# Designing a Minibinder for a DUF1398 Domain

A phenylalanine flanked by two prolines marks the site we study here, on a DUF1398 domain-containing protein from Hyphomicrobiales. Our binder is a helical protein of 81 residues. All structures and binding effects below are computed, and none is measured.

Target: MNTATIAECMTASFADTPFPLVVQKLAGAGVVSYRTDLMALRNTYYDGGSESFDERVPLADAPAIAATFDAGGVAETVKAIQRREIGYAEFLRRIMAAGCASYEVFFGGRKAVYVGRDGNAYVEPFPAAKT

Starting binder: SQEEKDELGEELFNILEEMVEEGKKNGKSPIEVAREFIKYLKKNPQYKALLDFIPIFFWWFYDPAEFGEELDELIEELKNQ

Backbone model:
């Protein structure tokens, strides 16, 4: 994986680059999936083999993660960033307040999976996800 | 190269954004916009390497539920050309 490009994608995300362009650039760096651990404020990126790369998520003043997972709150927060009503930093803060402990983005699976502290989950499919 | 793919991706995303905005102004459904965009891709083979990102590009502008299975069928048809 091209780790310099991955680091640029983190910077681009916090500069509010549209997520689809960030995903396209990450895929070009060799990423096939990644996990954001909001409890640790750490991303782990995976290639199609056995390689992984970890980096910190530079979120200042991160809120506590709510004990109860609010799937509706996560879904509304996704809509808010799609509408450009909020940026990436606020997106992360809102899903943490909604009880999201981590999420994974799967490029081949065309979905993001948001998971709470208790293992409850919300699946956000991209259009035409495999059925 | 990686840089060329990134530039093409950004270029294509901007083209889609313009088509989405025009389609919304003209009362086109999301699937009507998708059909026009796929037609554009058929005429512009330089974007063939980006076909796997088309679903997430559309996700940015439209609710996934608005497409049913037709978008994936259009993309698969284009991959087989």
């Amino acid at each position: 994986m091209n780790t310099a490009t991955i680091a640029e994608c983190m910077t681009a995300s916090f500069a509010d680059t549209p997520f689809p362009l960030v995903v396209q650039k990450l895929a070009g760096a060799g990423v096939v999936s990644y996990r954001t651990d909001l409890m640790a404020l750490r991303n782990t990126y995976y290639d199609g083999g056995s390689e992984s790369f970890d980096e910190r998520v530079p979120l200042a003043d991160a809120p506590a993660i709510a004990a109860t997972f609010d799937a509706g709150g996560v879904a509304e927060t996704v809509k808010a960033i799609q509408r450009r009503e909020i940026g990436y930093a606020e997106f992360l803060r809102r899903i943490m307040a909604a009880g999201c402990a981590s999420y994974e983005v799967f490029f081949g699976g065309r979905k993001a999976v948001y998971v709470g502290r208790d293992g409850n989950a919300y699946v956000e499919p991209f259009p035409a996800a495999k059925t | 190269s990686q840089e060329e793919k990134d530039e093409l991706g950004e270029e294509l995303f901007n083209i889609l954004e313009e088509m989405v905005e025009e389609g919304k102004k003209n009362g086109k459904s999301p699937i009507e916009v998708a059909r026009e965009f796929i037609k554009y891709l058929k005429k512009n083979p330089q974007y063939k390497a980006l076909l796997d990102f088309i679903p997430i590009f559309f996700w940015w502008f439209y609710d996934p539920a608005e497409f049913g299975e037709e978008l994936d069928e259009l993309i698969e048809e284009l991959k087989n050309q």

That motif is target P18, F19 and P20. The binder's third helix lies against it and reaches toward target Q82 and F126, while its first helix runs past target L21 and Q24. Each candidate is compared with the parent sequence, meaning the best design so far.

## 1. Positions 13 and 59

The likely effect of changing F to V at position 13 and W to N at position 59 is that binding gets much weaker.

In the parent, binder F13 covers target P18, P20 and L21. Binder W59 packs against target F19, V78, Q82, E124, F126 and P127, and hydrogen-bonds to Q82 and E124. The candidate cannot be placed reliably on the target. Shrinking both aromatics probably removes too much nonpolar surface, though we cannot divide the blame. Neither change is kept.

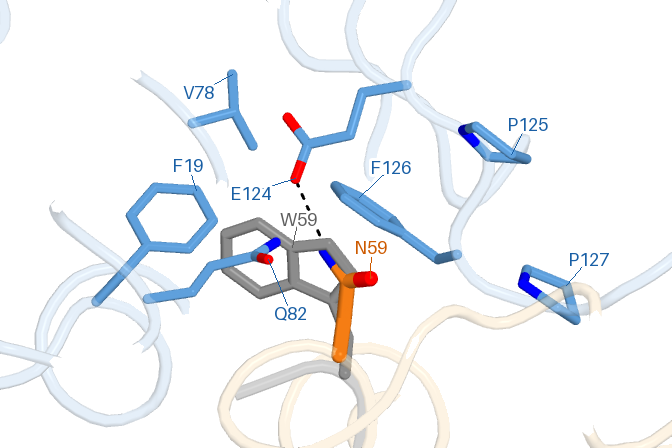
W to N at position 59 near target F19, Q82, E124 and F126, with the old side chain gray, the new one orange and target residues blue. Here and below, any dashes link polar atoms that lie close in one sampled model; the text follows the consensus of the predictions, so the two can differ.

## 2. Position 57

Changing F to Y at position 57 seems to leave predicted affinity intact.

Either ring, on the third helix, rests on target P20, and tyrosine adds a hydrogen bond to target Q24. That bond may only repay the cost of taking the hydroxyl out of water. The parent stands.

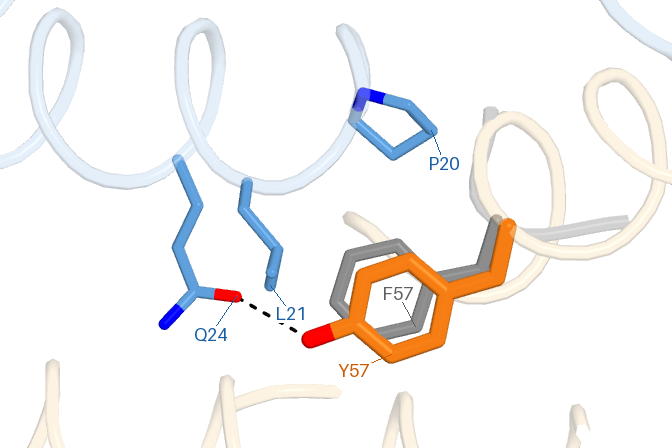
F to Y at position 57, with target P20, L21 and Q24.

## 3. Position 9

In the model, changing G to D at position 9 renders the binder far less sticky toward the target.

Binder G9, on the first helix, only grazes target L21 and Q24. Aspartate presses against Q24, as binder F57 now does, but binder Q2 loses target G28 and binder K5 loses its backbone hydrogen bond to Q24. We infer that a charged side chain in this tight space pushes the helix away. Glycine stays.

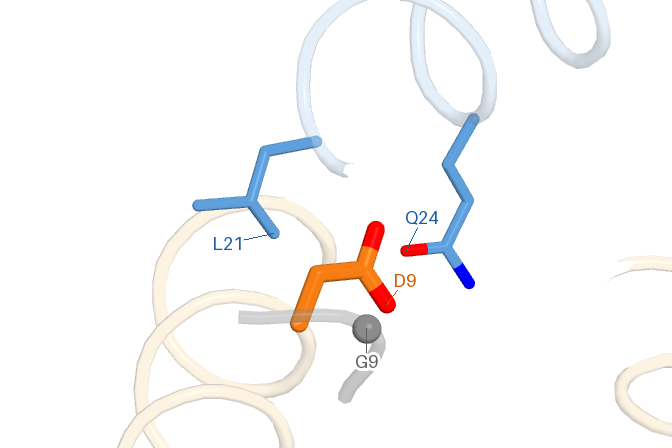
G to D at position 9, with target L21 and Q24.

## 4. Positions 6 and 67

With D to N at position 6 and F to Y at position 67, the binder is expected to outbind the parent sequence.

Position 6, on the first helix, brushes target Q24 and K25 before and after. The loop aromatic at 67 likewise stays on target P127. These contacts do not explain the gain, and neither change is tested alone. Both carry forward in the new parent.

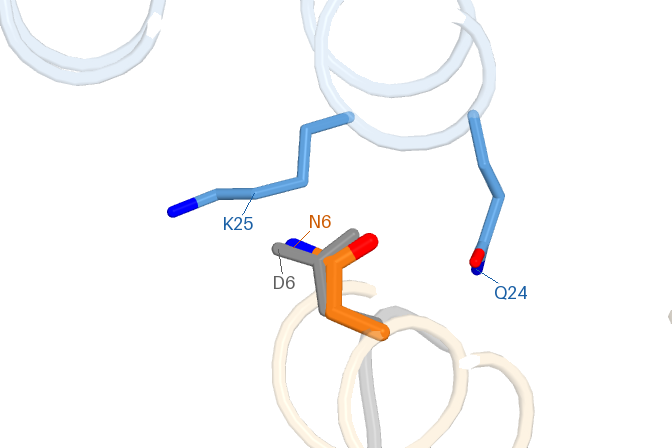
D to N at position 6, with target Q24 and K25.

## 5. Position 64

Changing P to A at position 64 gives a candidate that is probably indistinguishable from the parent in modelled binding.

Binder P64 sits in the loop after the third helix, against target P127. Alanine hardly reaches that residue, so the contact appears to be worth little. We keep the parent.

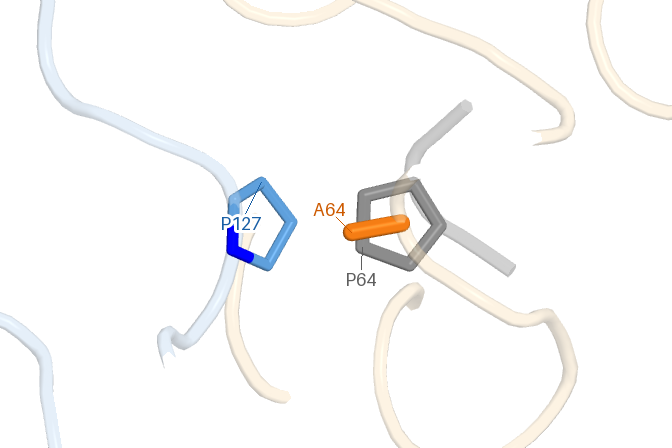
P to A at position 64, with target P127.

## 6. Position 64

The predicted effect of changing P to D at position 64 is that binding gets much stronger.

Aspartate gives up target P127 and finds no lasting partner, but neighbouring binder D63 gains a salt bridge to target R83. Removing proline cannot be the whole explanation, since alanine does that too. Perhaps aspartate favors a different loop shape, or its charge suits the region around target R83. This candidate becomes the parent.

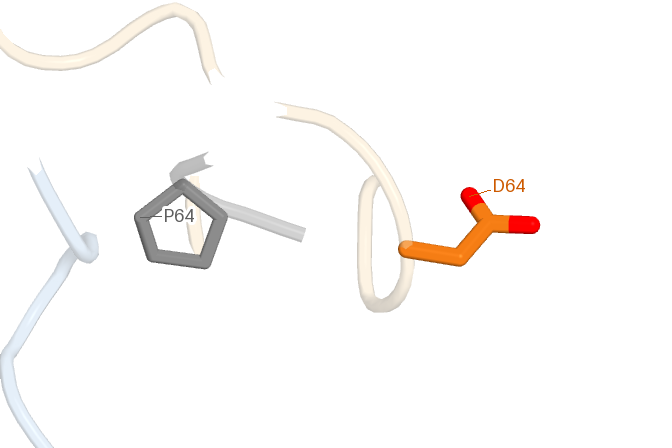
P to D at position 64, with the old binder laid onto the new pose and no target residue close enough to draw.

## 7. Positions 5 and 18

Changing K to L at position 5 and E to K at position 18 appears to preserve computed affinity.

Both lie on the first helix. Position 5 bonds to target Q24 through its backbone, which leucine does equally well, and position 18 stays off the interface. Binder N6 picks up packing on target K25 without evident benefit. The parent is unchanged.

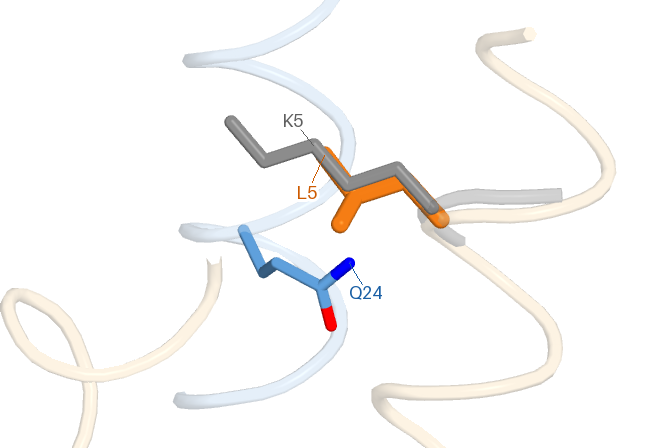
K to L at position 5, with target Q24.

## 8. Positions 55 and 59

Changing P to T at position 55 and W to F at position 59 makes the modelled binder much less sticky.

On the third helix, threonine trades proline's packing on target R110 for a hydrogen bond, and also touches target P127. Phenylalanine retains target E124, F126 and P127, but loses F19, V78, Q82 and tryptophan's hydrogen bonds. Elsewhere, binder E10 meets target L21 and the bridge from binder D63 to target R83 disappears.

The smaller ring, which lacks the indole NH, is the natural suspect, although threonine may contribute. Both changes are dropped.

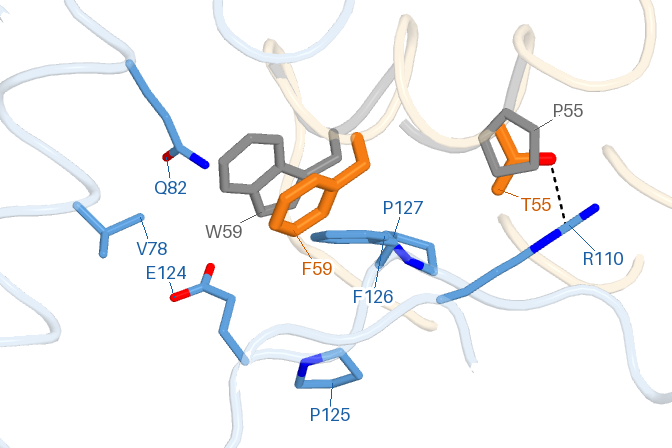
W to F at position 59 and P to T at position 55, with target V78, Q82, R110 and E124 through P127.

## 9. Position 54

With I to V at position 54, predicted binding tracks the parent closely.

Although it belongs to the third helix, neither side chain holds a contact with the target. Losing one carbon here seems harmless, and the parent stands.

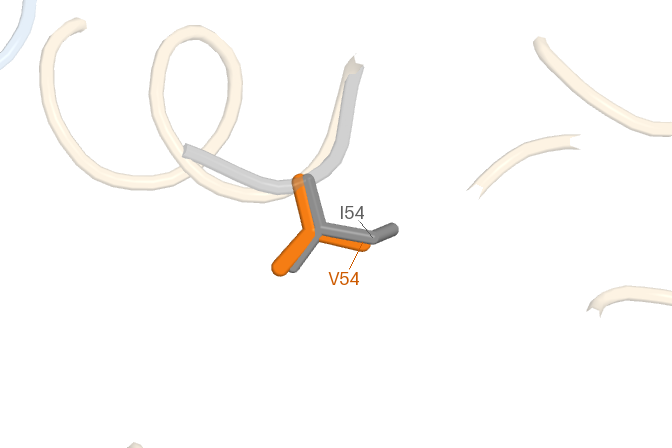
I to V at position 54, with no target residue near enough to show.

## 10. Position 62

Next comes Y to D at position 62, which the prediction flags as probably looser than the parent.

Binder Y62, in the loop, only skims target Q82, and aspartate loses even that. Binder D63 now packs on Q82 and binder E10 on target L21, so lost contacts hardly explain the decline. The ring may support the loop, or another acid beside binder D63 and D64 may strain it. Tyrosine stays.

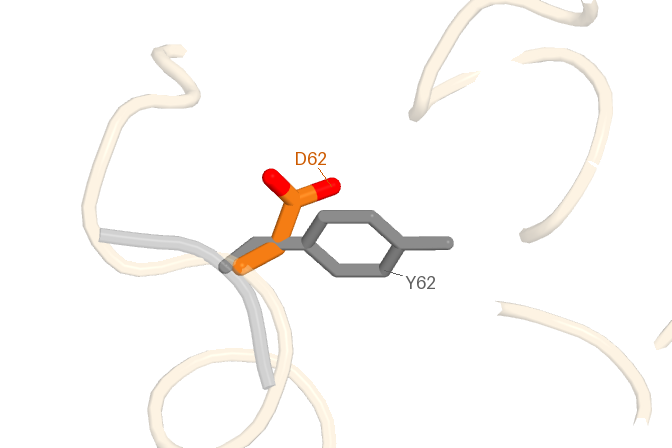
Y to D at position 62, with no target residue within drawing range.

## 11. Position 66

The likely effect of changing E to Q at position 66 is that binding gets neither stronger nor weaker.

This loop position has no stable target partner in either form. Its negative charge appears to matter little, even with target K130 in the vicinity. The change is not adopted.

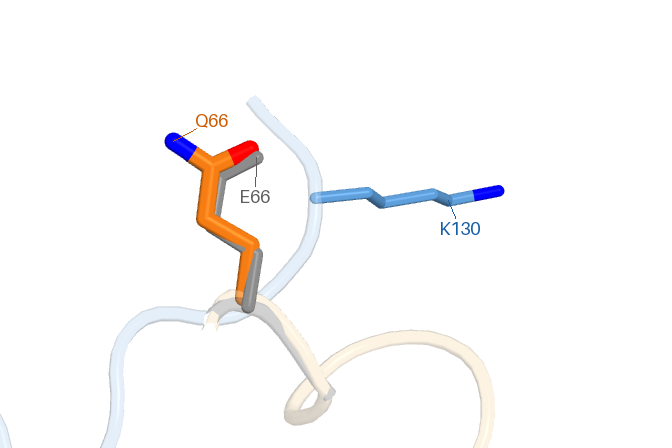
E to Q at position 66, with target K130.

## 12. Position 15

Changing I to T at position 15 seems to leave modelled affinity where it is.

Neither residue at this first-helix position engages the target, which may be why a smaller, more polar side chain is tolerated. We keep isoleucine.

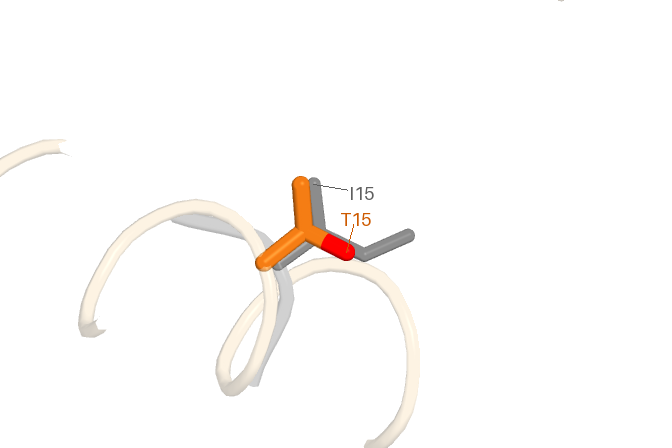
I to T at position 15, with no target residue close enough to appear.

## 13. Positions 5 and 46

By prediction, K to L at position 5 with Q to K at position 46 renders the binder no more or less sticky.

Leucine again keeps the backbone bond to target Q24, while position 46, on the third helix, stays clear of the target. Binder E10 gains target L21, binder E66 packs on target A128, and binder Y67 pairs its backbone with that of A128. These peripheral additions apparently count for little, and the parent remains.

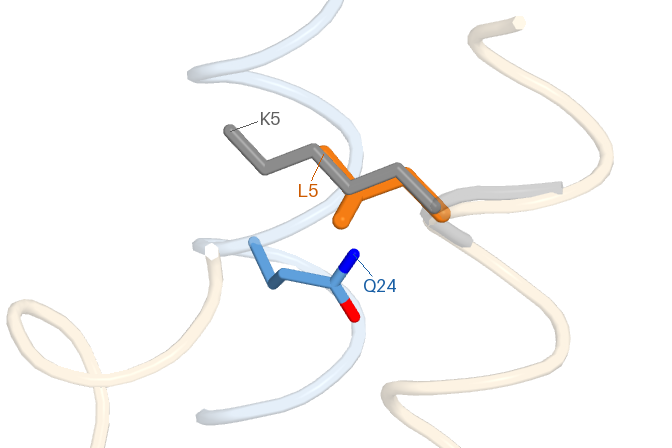
K to L at position 5, beside target Q24.

## 14. Position 66

With E to H at position 66, the binder is expected to stay level with the parent.

Unlike glutamate, histidine packs on target A128 and K130. Binder Y67 and G68 form backbone hydrogen bonds with A128, and binder E10 touches target L21. The target's tail may be flexible enough that holding it costs as much as it yields. The change is not kept.

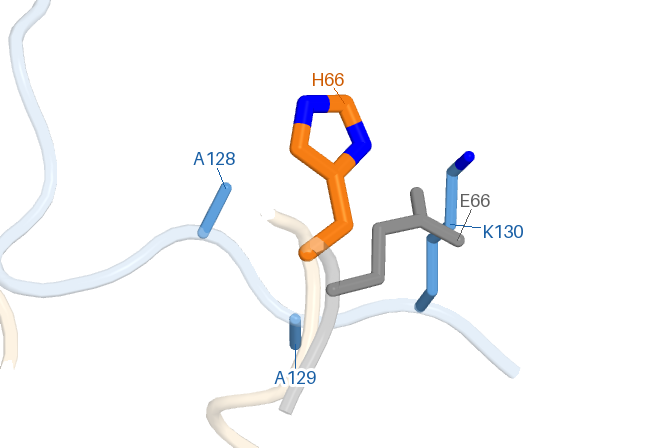
E to H at position 66, with target A128, A129 and K130.

## 15. Position 50

Changing L to M at position 50 is probably indistinguishable from the parent in computed binding.

Binder L50 leans on target Q24 from the third helix, whereas methionine makes only glancing contact. Close packing here seems dispensable. Leucine stays.

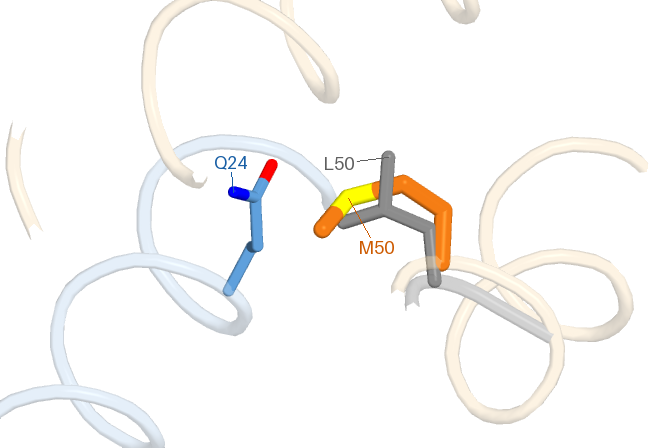
L to M at position 50, with target Q24.

## 16. Positions 6 and 57

The expected effect of N to F at position 6 with F to Y at position 57 is that binding holds steady.

In the current parent's model, binder N6 hydrogen-bonds to target Q24. Phenylalanine exchanges that bond for packing on target L21, Q24 and K25. At 57, tyrosine keeps target P20, gives up L21 and bonds to Q24, while binder E10 gains L21. The trades plausibly balance, and neither change is retained.

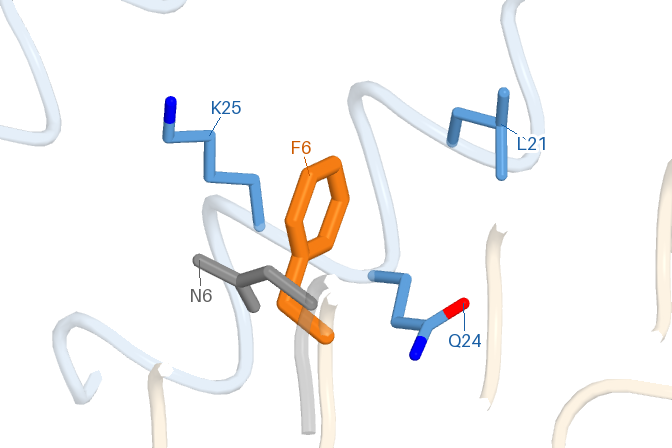
N to F at position 6, with target L21, Q24 and K25.

## 17. Positions 2 and 63

Changing Q to M at position 2 and D to Y at position 63 seems to leave predicted affinity intact.

At the start of the first helix, methionine sits on target G28 as glutamine does. In the loop, tyrosine forfeits the salt bridge to target R83, but packs on Q82 and R83 and hydrogen-bonds to the backbone of Q82. Binder E69 also gains a bridge to target K130. These contacts may compensate, so the original bridge looks replaceable. The parent stands.

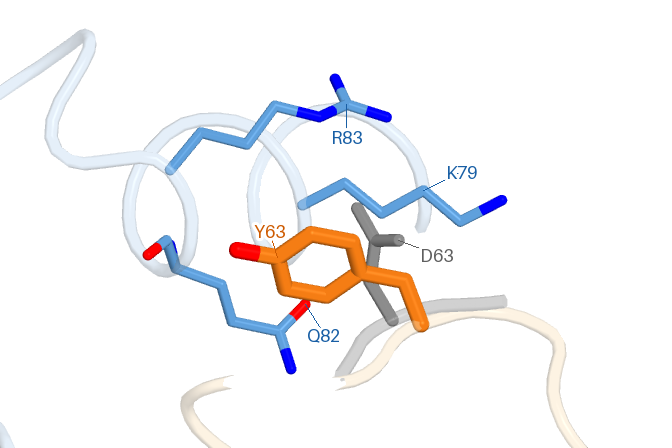
D to Y at position 63, with target K79, Q82 and R83.

## What this target wants

The best design is candidate 6, which carries D to N at position 6, P to D at position 64 and F to Y at position 67. It is predicted to bind far better than the start, with a confidently modelled interface.

Final binder: SQEEKNELGEELFNILEEMVEEGKKNGKSPIEVAREFIKYLKKNPQYKALLDFIPIFFWWFYDDAEYGEELDELIEELKNQ

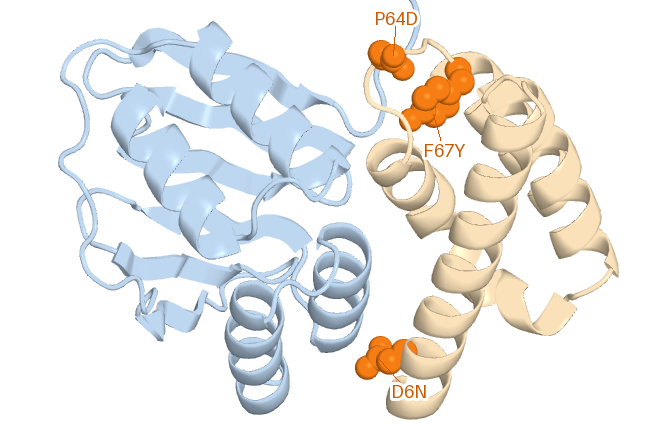
The final complex, with the target pale blue, the binder pale orange and side chains that differ from the start as orange spheres.

The predictions favor a large nonpolar core around target P18, F19 and P20, supplied by binder F13, I56, F57, W59 and W60. Tryptophan at 59 offers both breadth and hydrogen bonding, and both candidates that replace it fare much worse, though each carries a second change. Position 57 accepts F or Y, while I56 and W60 go untested.

At the rim, the models pair binder acids with target arginines: E17 with R84, D63 with R83 and D72 with R110. They favor aspartate at 64, the one change that alone brings a large predicted gain, and N6 together with Y67.

They argue against aspartate in place of binder G9 or Y62, and against shrinking the core aromatics. Extra contacts with the target's tail at A128 and K130 bring no clear predicted reward.